# Mutational analysis of a minibinder against a nuclear transport factor 2 family protein

The target was a nuclear transport factor 2 family protein from Pseudomonadota.

Target sequence: MKILRMSRIAAMICLLLHTTAHADDEANAGAFAAMDAFMTAFNARDLPAWAASLQFPHVRFAGGRVDYYPDRASFIDAMSKLDLTDVEGWHHSTWDARDVIHSTPDKVHVATVFSRYRADGERYVTHNSLYILERVDGRWGVRARSSFAP

Starting binder sequence: MKKKKKKKVKKKKKGLEFYLEYDEDTGVISLNFKGMKDSKEEIKYYDKIVKILEEIHKNKDFDEEEEEEEEE

All structures and binding effects were predicted computationally, and none was measured experimentally.

## Trial 1

Aspartate in place of Glu21, serine in place of Asp25 and alanine in place of Leu31 in the starting binder were predicted to impair binding. Leu31 had formed a backbone hydrogen bond with target Val66, while the other two residues only grazed the target. The variant could not be placed reliably, leaving the cause unresolved.

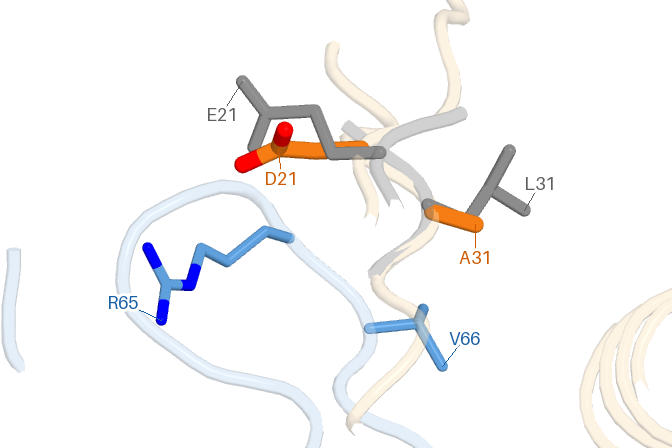
Alanine in place of Leu31 and aspartate in place of Glu21 (old side chains gray, new orange) beside target Arg65 and Val66 (blue). Only one of the repeated predictions is pictured each time, with dashes for its possible hydrogen bonds; the discussion ignores those that don't recur across predictions.

## Trial 2

With glutamate in place of Leu31, aspartate in place of Asn32, tyrosine in place of Phe33 and isoleucine in place of Asp38, predicted binding was weaker. No dependable complex emerged. Leu31 and Phe33 had paired with the backbone of target Val66 and Gly64, and the adjacent new acids may have disturbed that pairing.

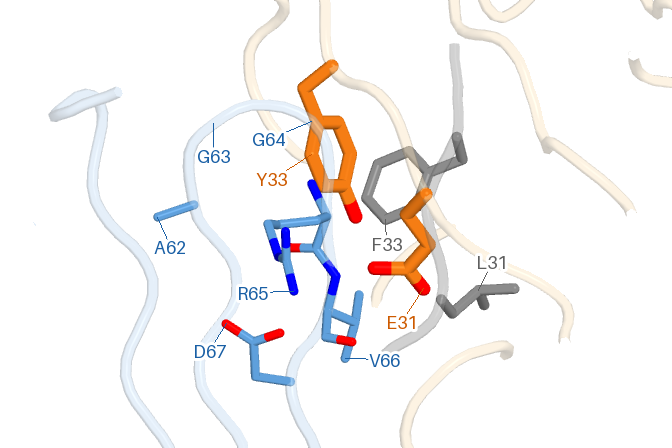
Tyrosine in place of Phe33 and glutamate in place of Leu31, overlaid on the parent pose beside target Ala62 to Asp67.

## Trial 3

Tyrosine in place of Phe33, methionine in place of Glu42, alanine in place of Leu53 and isoleucine in place of Glu54 were together expected to hurt. Glu42 had rested against target Phe61, and Leu53 and Glu54 against target Tyr68. Alanine may have covered the Tyr68 ring less well, although the variant's position was uncertain.

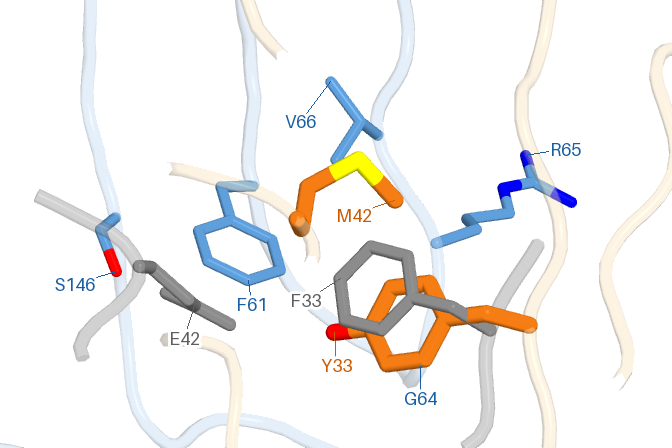
Tyrosine in place of Phe33 and methionine in place of Glu42, with target Phe61, Gly64 and Val66.

## Trial 4

A variant with methionine in place of Leu31, threonine in place of Ser39, alanine in place of Lys40 and aspartate in place of Glu54 was predicted to bind more tightly and became the parent sequence. Met31 preserved the backbone bond to target Val66. Asp54 stayed against target Tyr68 and added a hydrogen bond to it. The shorter acid may have been better positioned, though its effect was not isolated.

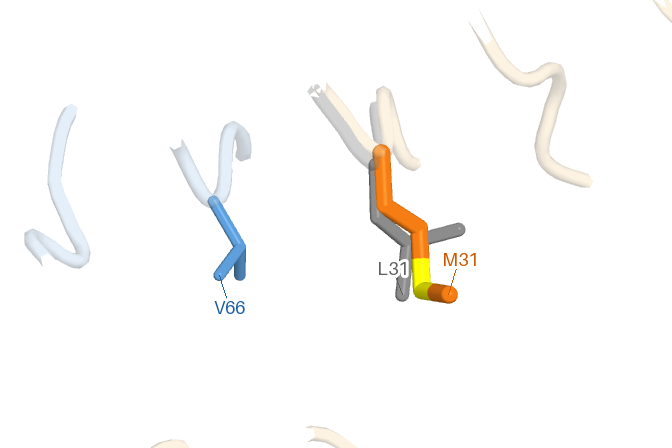
Methionine in place of Leu31, beside target Val66.

## Trial 5

Glutamate in place of Asp25 and tyrosine in place of Phe33 were predicted to impair binding. Glu25 gained a salt bridge to target Lys81, Tyr33 extended its packing from target Gly64 to Arg65 and Val66, and binder Met31 settled against target Val66. These added contacts did not explain the result.

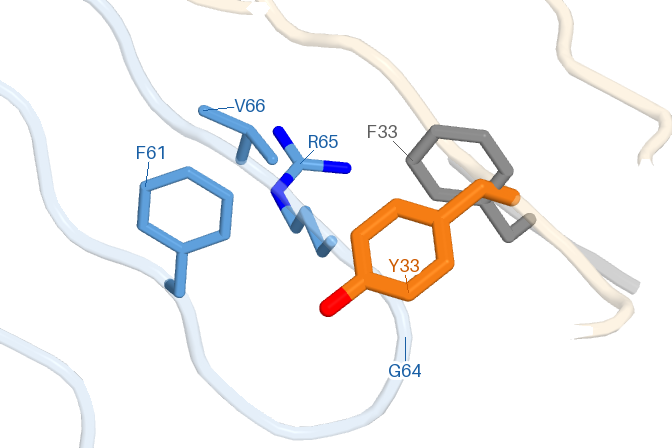
Tyrosine in place of Phe33, with target Phe61 and Gly64 to Val66.

## Trial 6

Aspartate in place of Glu21, tyrosine in place of Asp25 and glutamate in place of Thr26 made predicted binding much weaker. Thr26 had formed a backbone hydrogen bond with target Ser74 and lain against target Asp77 and Ala78. A larger, acidic residue might have been repelled by Asp77, but no reliable structure was available to check this.

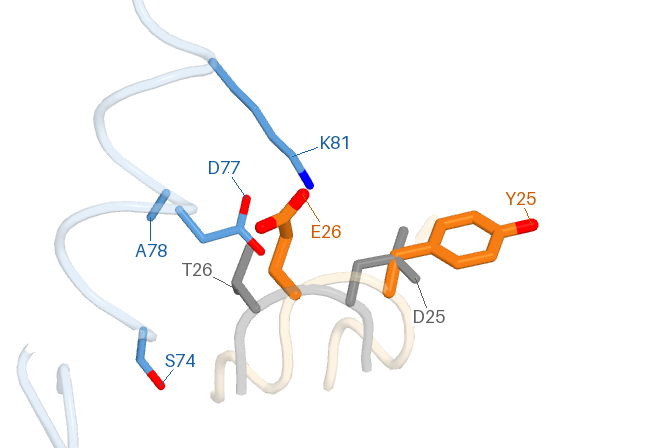
Glutamate in place of Thr26 and tyrosine in place of Asp25, overlaid on the parent pose near target Ser74, Asp77, Ala78 and Lys81.

## Trial 7

Valine in place of Phe33, serine in place of Asp38 and leucine in place of Ile43 were expected to hurt. Val33 kept the backbone bond to target Gly64 but no longer packed there, and Ser38 lost a marginal contact with target Phe148. Leu43 still met target Leu130. Loss of the aromatic ring was one plausible cause.

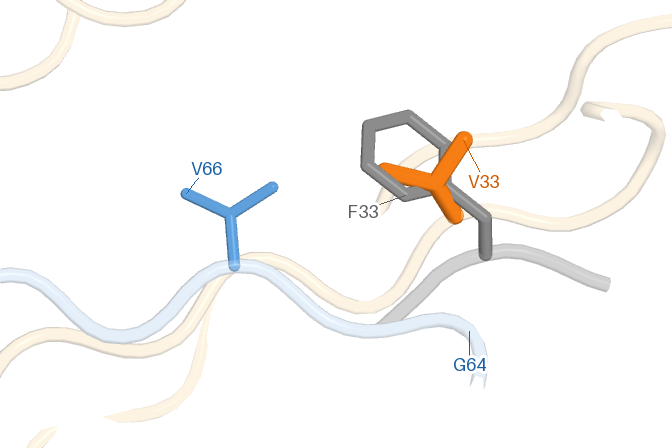
Valine in place of Phe33, near target Gly64 and Val66.

## Trial 8

Carrying asparagine in place of Ser30 and alanine in place of Val50, the binder was predicted to bind far more weakly. Its placement became uncertain. Ser30 had hydrogen-bonded to target Arg65 and Asp67, whereas Val50 only brushed target Val59. The amide may have fitted worse than the small hydroxyl, or alanine may have loosened the binder's own packing.

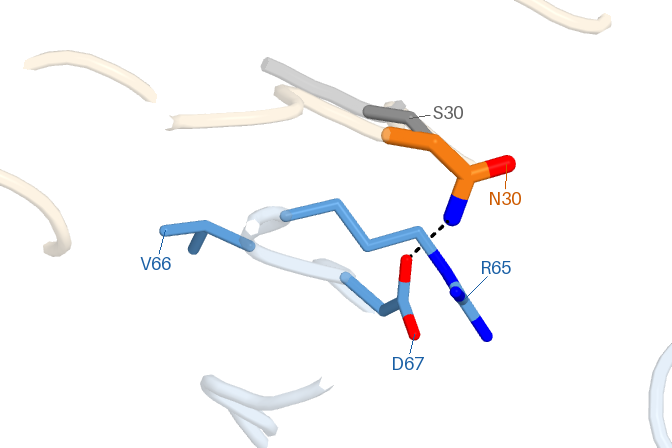
Asparagine in place of Ser30, beside target Arg65, Val66 and Asp67.

## Trial 9

Threonine in place of Asn32, aspartate in place of Thr39 and serine in place of Asp54 were predicted to impair binding severely. Of the replaced residues, only Asp54 had made substantial contact, with target Tyr68. Serine may have been too short to maintain it, but without a well-defined complex the mutations could not be told apart.

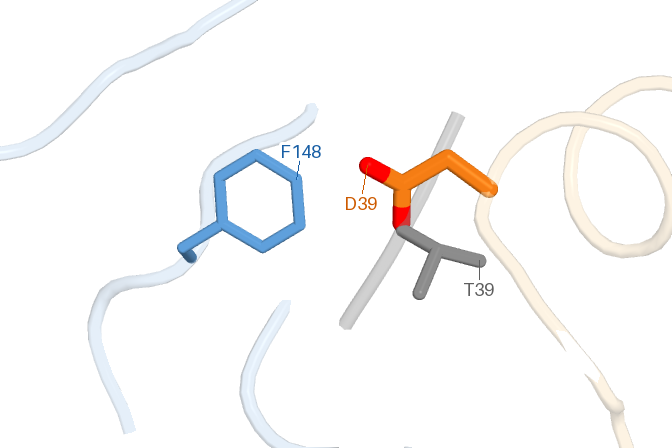
Aspartate in place of Thr39, near target Phe148.

## Trial 10

Alanine in place of Leu53 and lysine in place of Asp54 were expected to hurt greatly. Both original residues had engaged target Tyr68, and the variant had no clear binding orientation. Removing a nonpolar surface and a hydrogen-bond acceptor together probably disrupted the fit around this tyrosine.

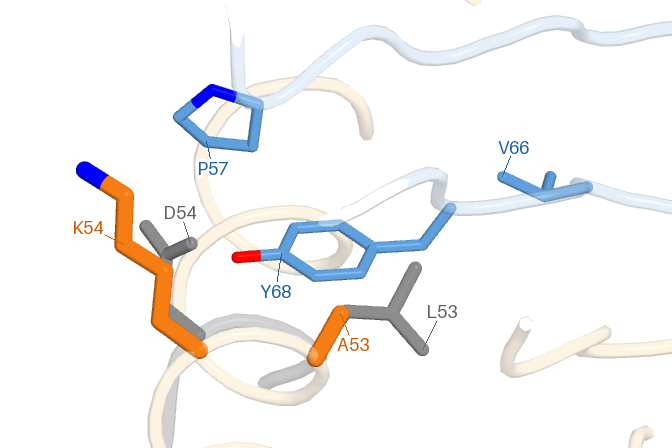
Lysine in place of Asp54 and alanine in place of Leu53, with target Pro57, Val66 and Tyr68.

## Trial 11

With glutamine in place of Glu42, leucine in place of Ile43 and asparagine in place of Glu64, predicted binding was stronger, and the variant became the parent sequence. Gln42 gave up a hydrogen bond to target Ser146 but touched target Gly64 as well as Phe61. Leu43 shifted from target Leu130 to Phe61 and Ser146, and binder Ala40 reached target Phe148. Asn64 stayed off the interface.

A neutral amide may have suited the nonpolar ring of Phe61 better than a charge did. Leu43 had also appeared in the unfavorable trial 7, so any benefit from it seemed to depend on, or be outweighed by, accompanying mutations.

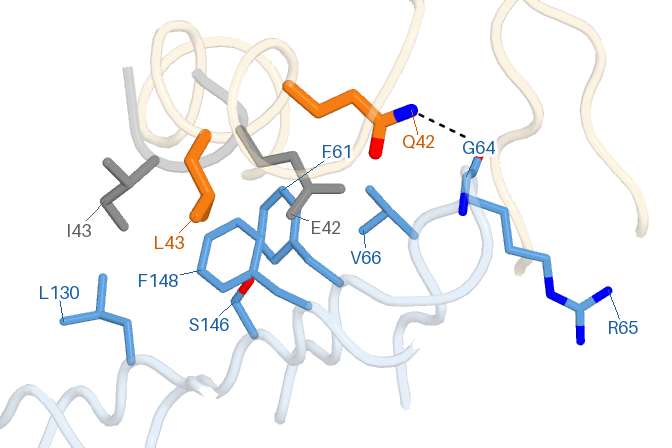
Glutamine in place of Glu42 and leucine in place of Ile43, with target Phe61, Gly64, Leu130, Ser146 and Phe148.

## Trial 12

Isoleucine in place of Ala40 and tryptophan in place of Tyr46 were predicted to impair binding. Trp46 retained contact with target Phe61, Ile132 and Ala144, but position 40 lost target Phe148 and binder Leu43 lost target Phe61. The bulkier side chains may have nudged the helix out of its seat.

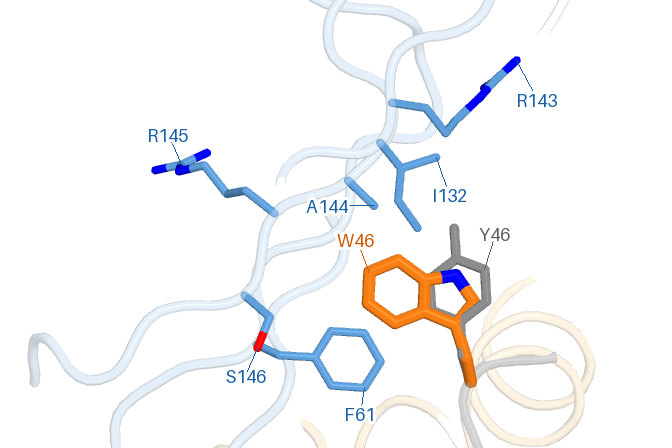
Tryptophan in place of Tyr46, near target Phe61, Ile132 and Ala144.

## Trial 13

Glycine in place of Ser30, asparagine in place of Tyr46, alanine in place of Val50 and isoleucine in place of Leu53 left predicted binding far weaker. The mutations removed both the hydroxyl bonded to target Asp67 and the ring covering target Phe61, Ile132 and Ala144. Either loss could have mattered, though the new contacts could not be established.

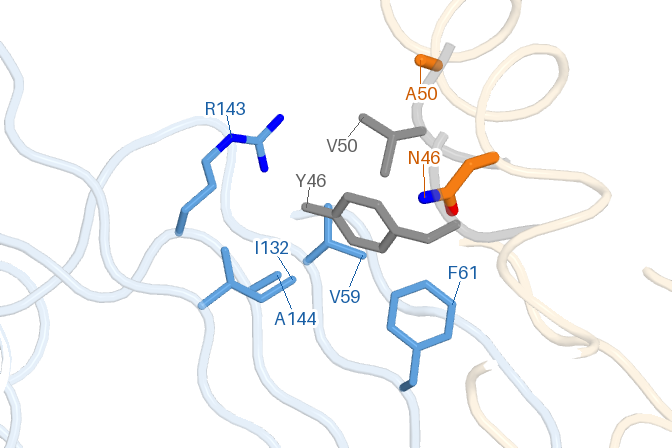
Asparagine in place of Tyr46 and alanine in place of Val50, overlaid on the parent pose with target Val59, Phe61, Ile132 and Ala144.

## Trial 14

Threonine in place of Asn32 and aspartate in place of His57 were predicted to improve binding greatly, and both entered the parent sequence. Thr32 lay against target Arg65, which asparagine had only skimmed. Asp57 kept contact with target Tyr68 but not Pro70. Elsewhere in the binder, Thr39 gained a hydrogen bond to the backbone of target Gly64, and Phe33 eased away from target Val66.

Threonine favors strands and may have steadied this one, although neither mutation was tested alone. It had not rescued trial 9, in which Thr39 and Asp54 were replaced.

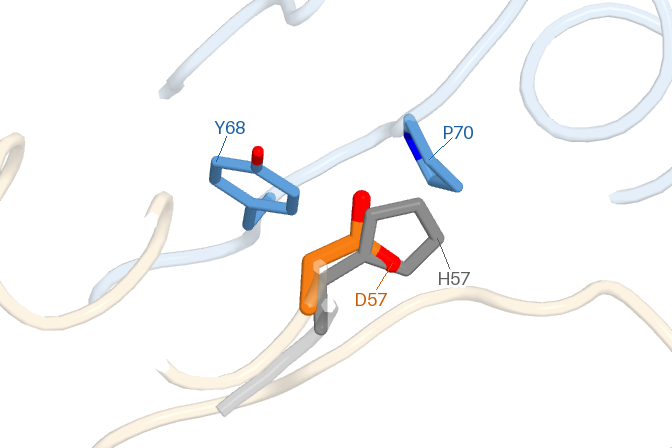
Aspartate in place of His57, beside target Tyr68 and Pro70.

## Trial 15

Arginine in place of Lys8 and valine in place of Phe33 were expected to hurt considerably. Position 8 lay outside the interface and position 33 at its margin, yet binder Thr32 lost its packing against target Arg65, and binder Thr39 its bond to target Gly64. This suggested that phenylalanine helped hold nearby binder residues in position.

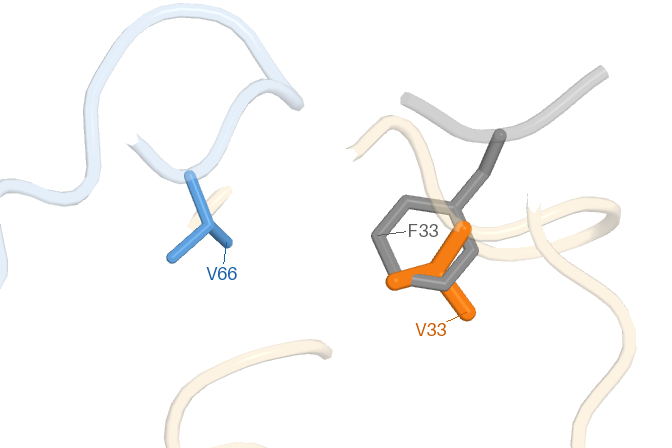
Valine in place of Phe33, near target Val66.

## Trial 16

With valine in place of Ile29, threonine in place of Ser30, phenylalanine in place of Leu43 and asparagine in place of Asp54, the binder was predicted to bind much more weakly. Ile29 and Asp54 had held target Tyr68, Ser30 had bonded to target Asp67, and Leu43 had fitted among target Phe61, Ser146 and Phe148. Phenylalanine may have crowded that site, but the complex was too uncertain to assign a cause.

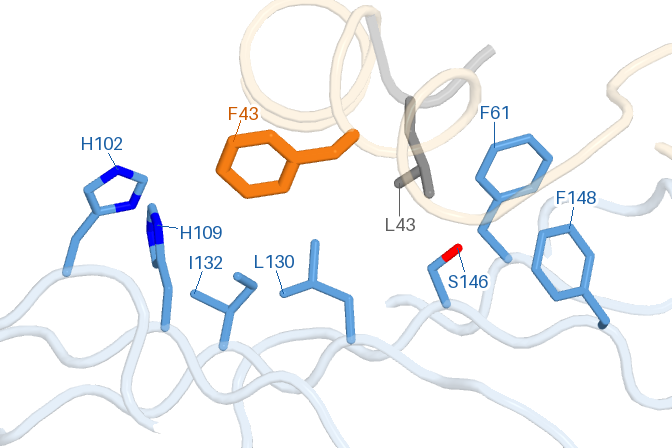
Phenylalanine in place of Leu43, among target Phe61, Leu130, Ser146 and Phe148.

## Trial 17

Glutamine in place of Met1, histidine in place of Asp25, glutamine in place of Thr32 and tyrosine in place of Phe33 were predicted to impair binding sharply. Asp25 had formed a salt bridge with target Lys81, despite lying near target Asp77, and Thr32 had met target Arg65. Losing these interactions may have contributed, although no trustworthy arrangement was obtained.

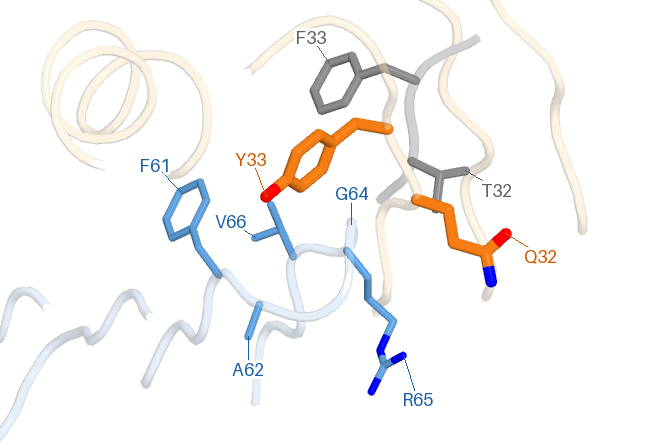
Tyrosine in place of Phe33 and glutamine in place of Thr32, with target Phe61 and Gly64 to Val66.

## Trial 18

Alanine in place of Val9, asparagine in place of Asp57, valine in place of Glu71 and asparagine in place of Glu72 left predicted binding essentially unchanged, and the parent sequence was retained. Asn57 met target Tyr68 as aspartate had, and the other positions made no lasting contact. A negative charge at position 57 therefore appeared unnecessary.

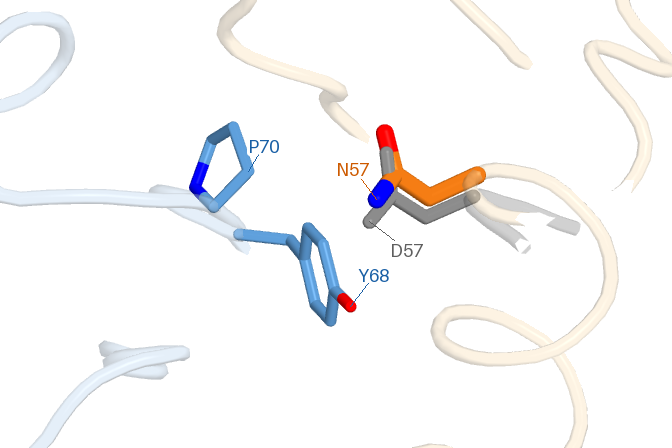
Asparagine in place of Asp57, beside target Tyr68 and Pro70.

## Final design and target preferences

The best design combined the mutations of trials 4, 11 and 14 and was predicted to bind far more tightly than the starting binder, through a confidently modelled interface.

Final binder sequence: MKKKKKKKVKKKKKGLEFYLEYDEDTGVISMTFKGMKDTAEQLKYYDKIVKILDEIDKNKDFDNEEEEEEEE

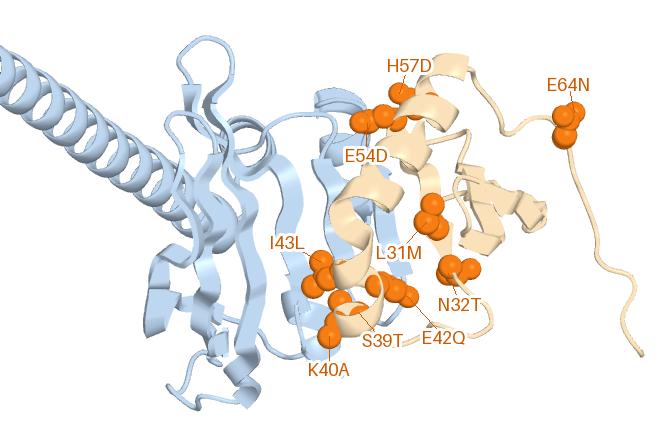
The final complex, with the target pale blue, the binder pale orange and side chains differing from the start as orange spheres.

The predictions favored a binder strand paired through the backbones of Ile29 and Met31 with target Tyr68 and Val66. Small hydroxyl-bearing residues suited this strand, with Ser30 bonding to target Asp67 and Thr32 lying against target Arg65. In the preceding loop, compact Thr26 and acidic Asp25 met the target helix from Ser74 to Lys81.

On the binder helix, the predictions favored uncharged residues around target Phe61: hydrogen-bonding Thr39 and Gln42, aliphatic Leu43 and Ile49, and aromatic Tyr46, with small Ala40 against target Phe148. Target Tyr68 was best served by nonpolar Leu53, a short hydrogen-bond acceptor in Asp54, and aspartate or asparagine at position 57.

Disfavored variants included those that replaced binder Ser30, Phe33, Leu53 or Asp54, or added bulk at positions 40, 43 or 46. Phe33 appeared worth keeping even where it made little direct contact. Because every trial combined mutations, these preferences for individual positions remained inferences.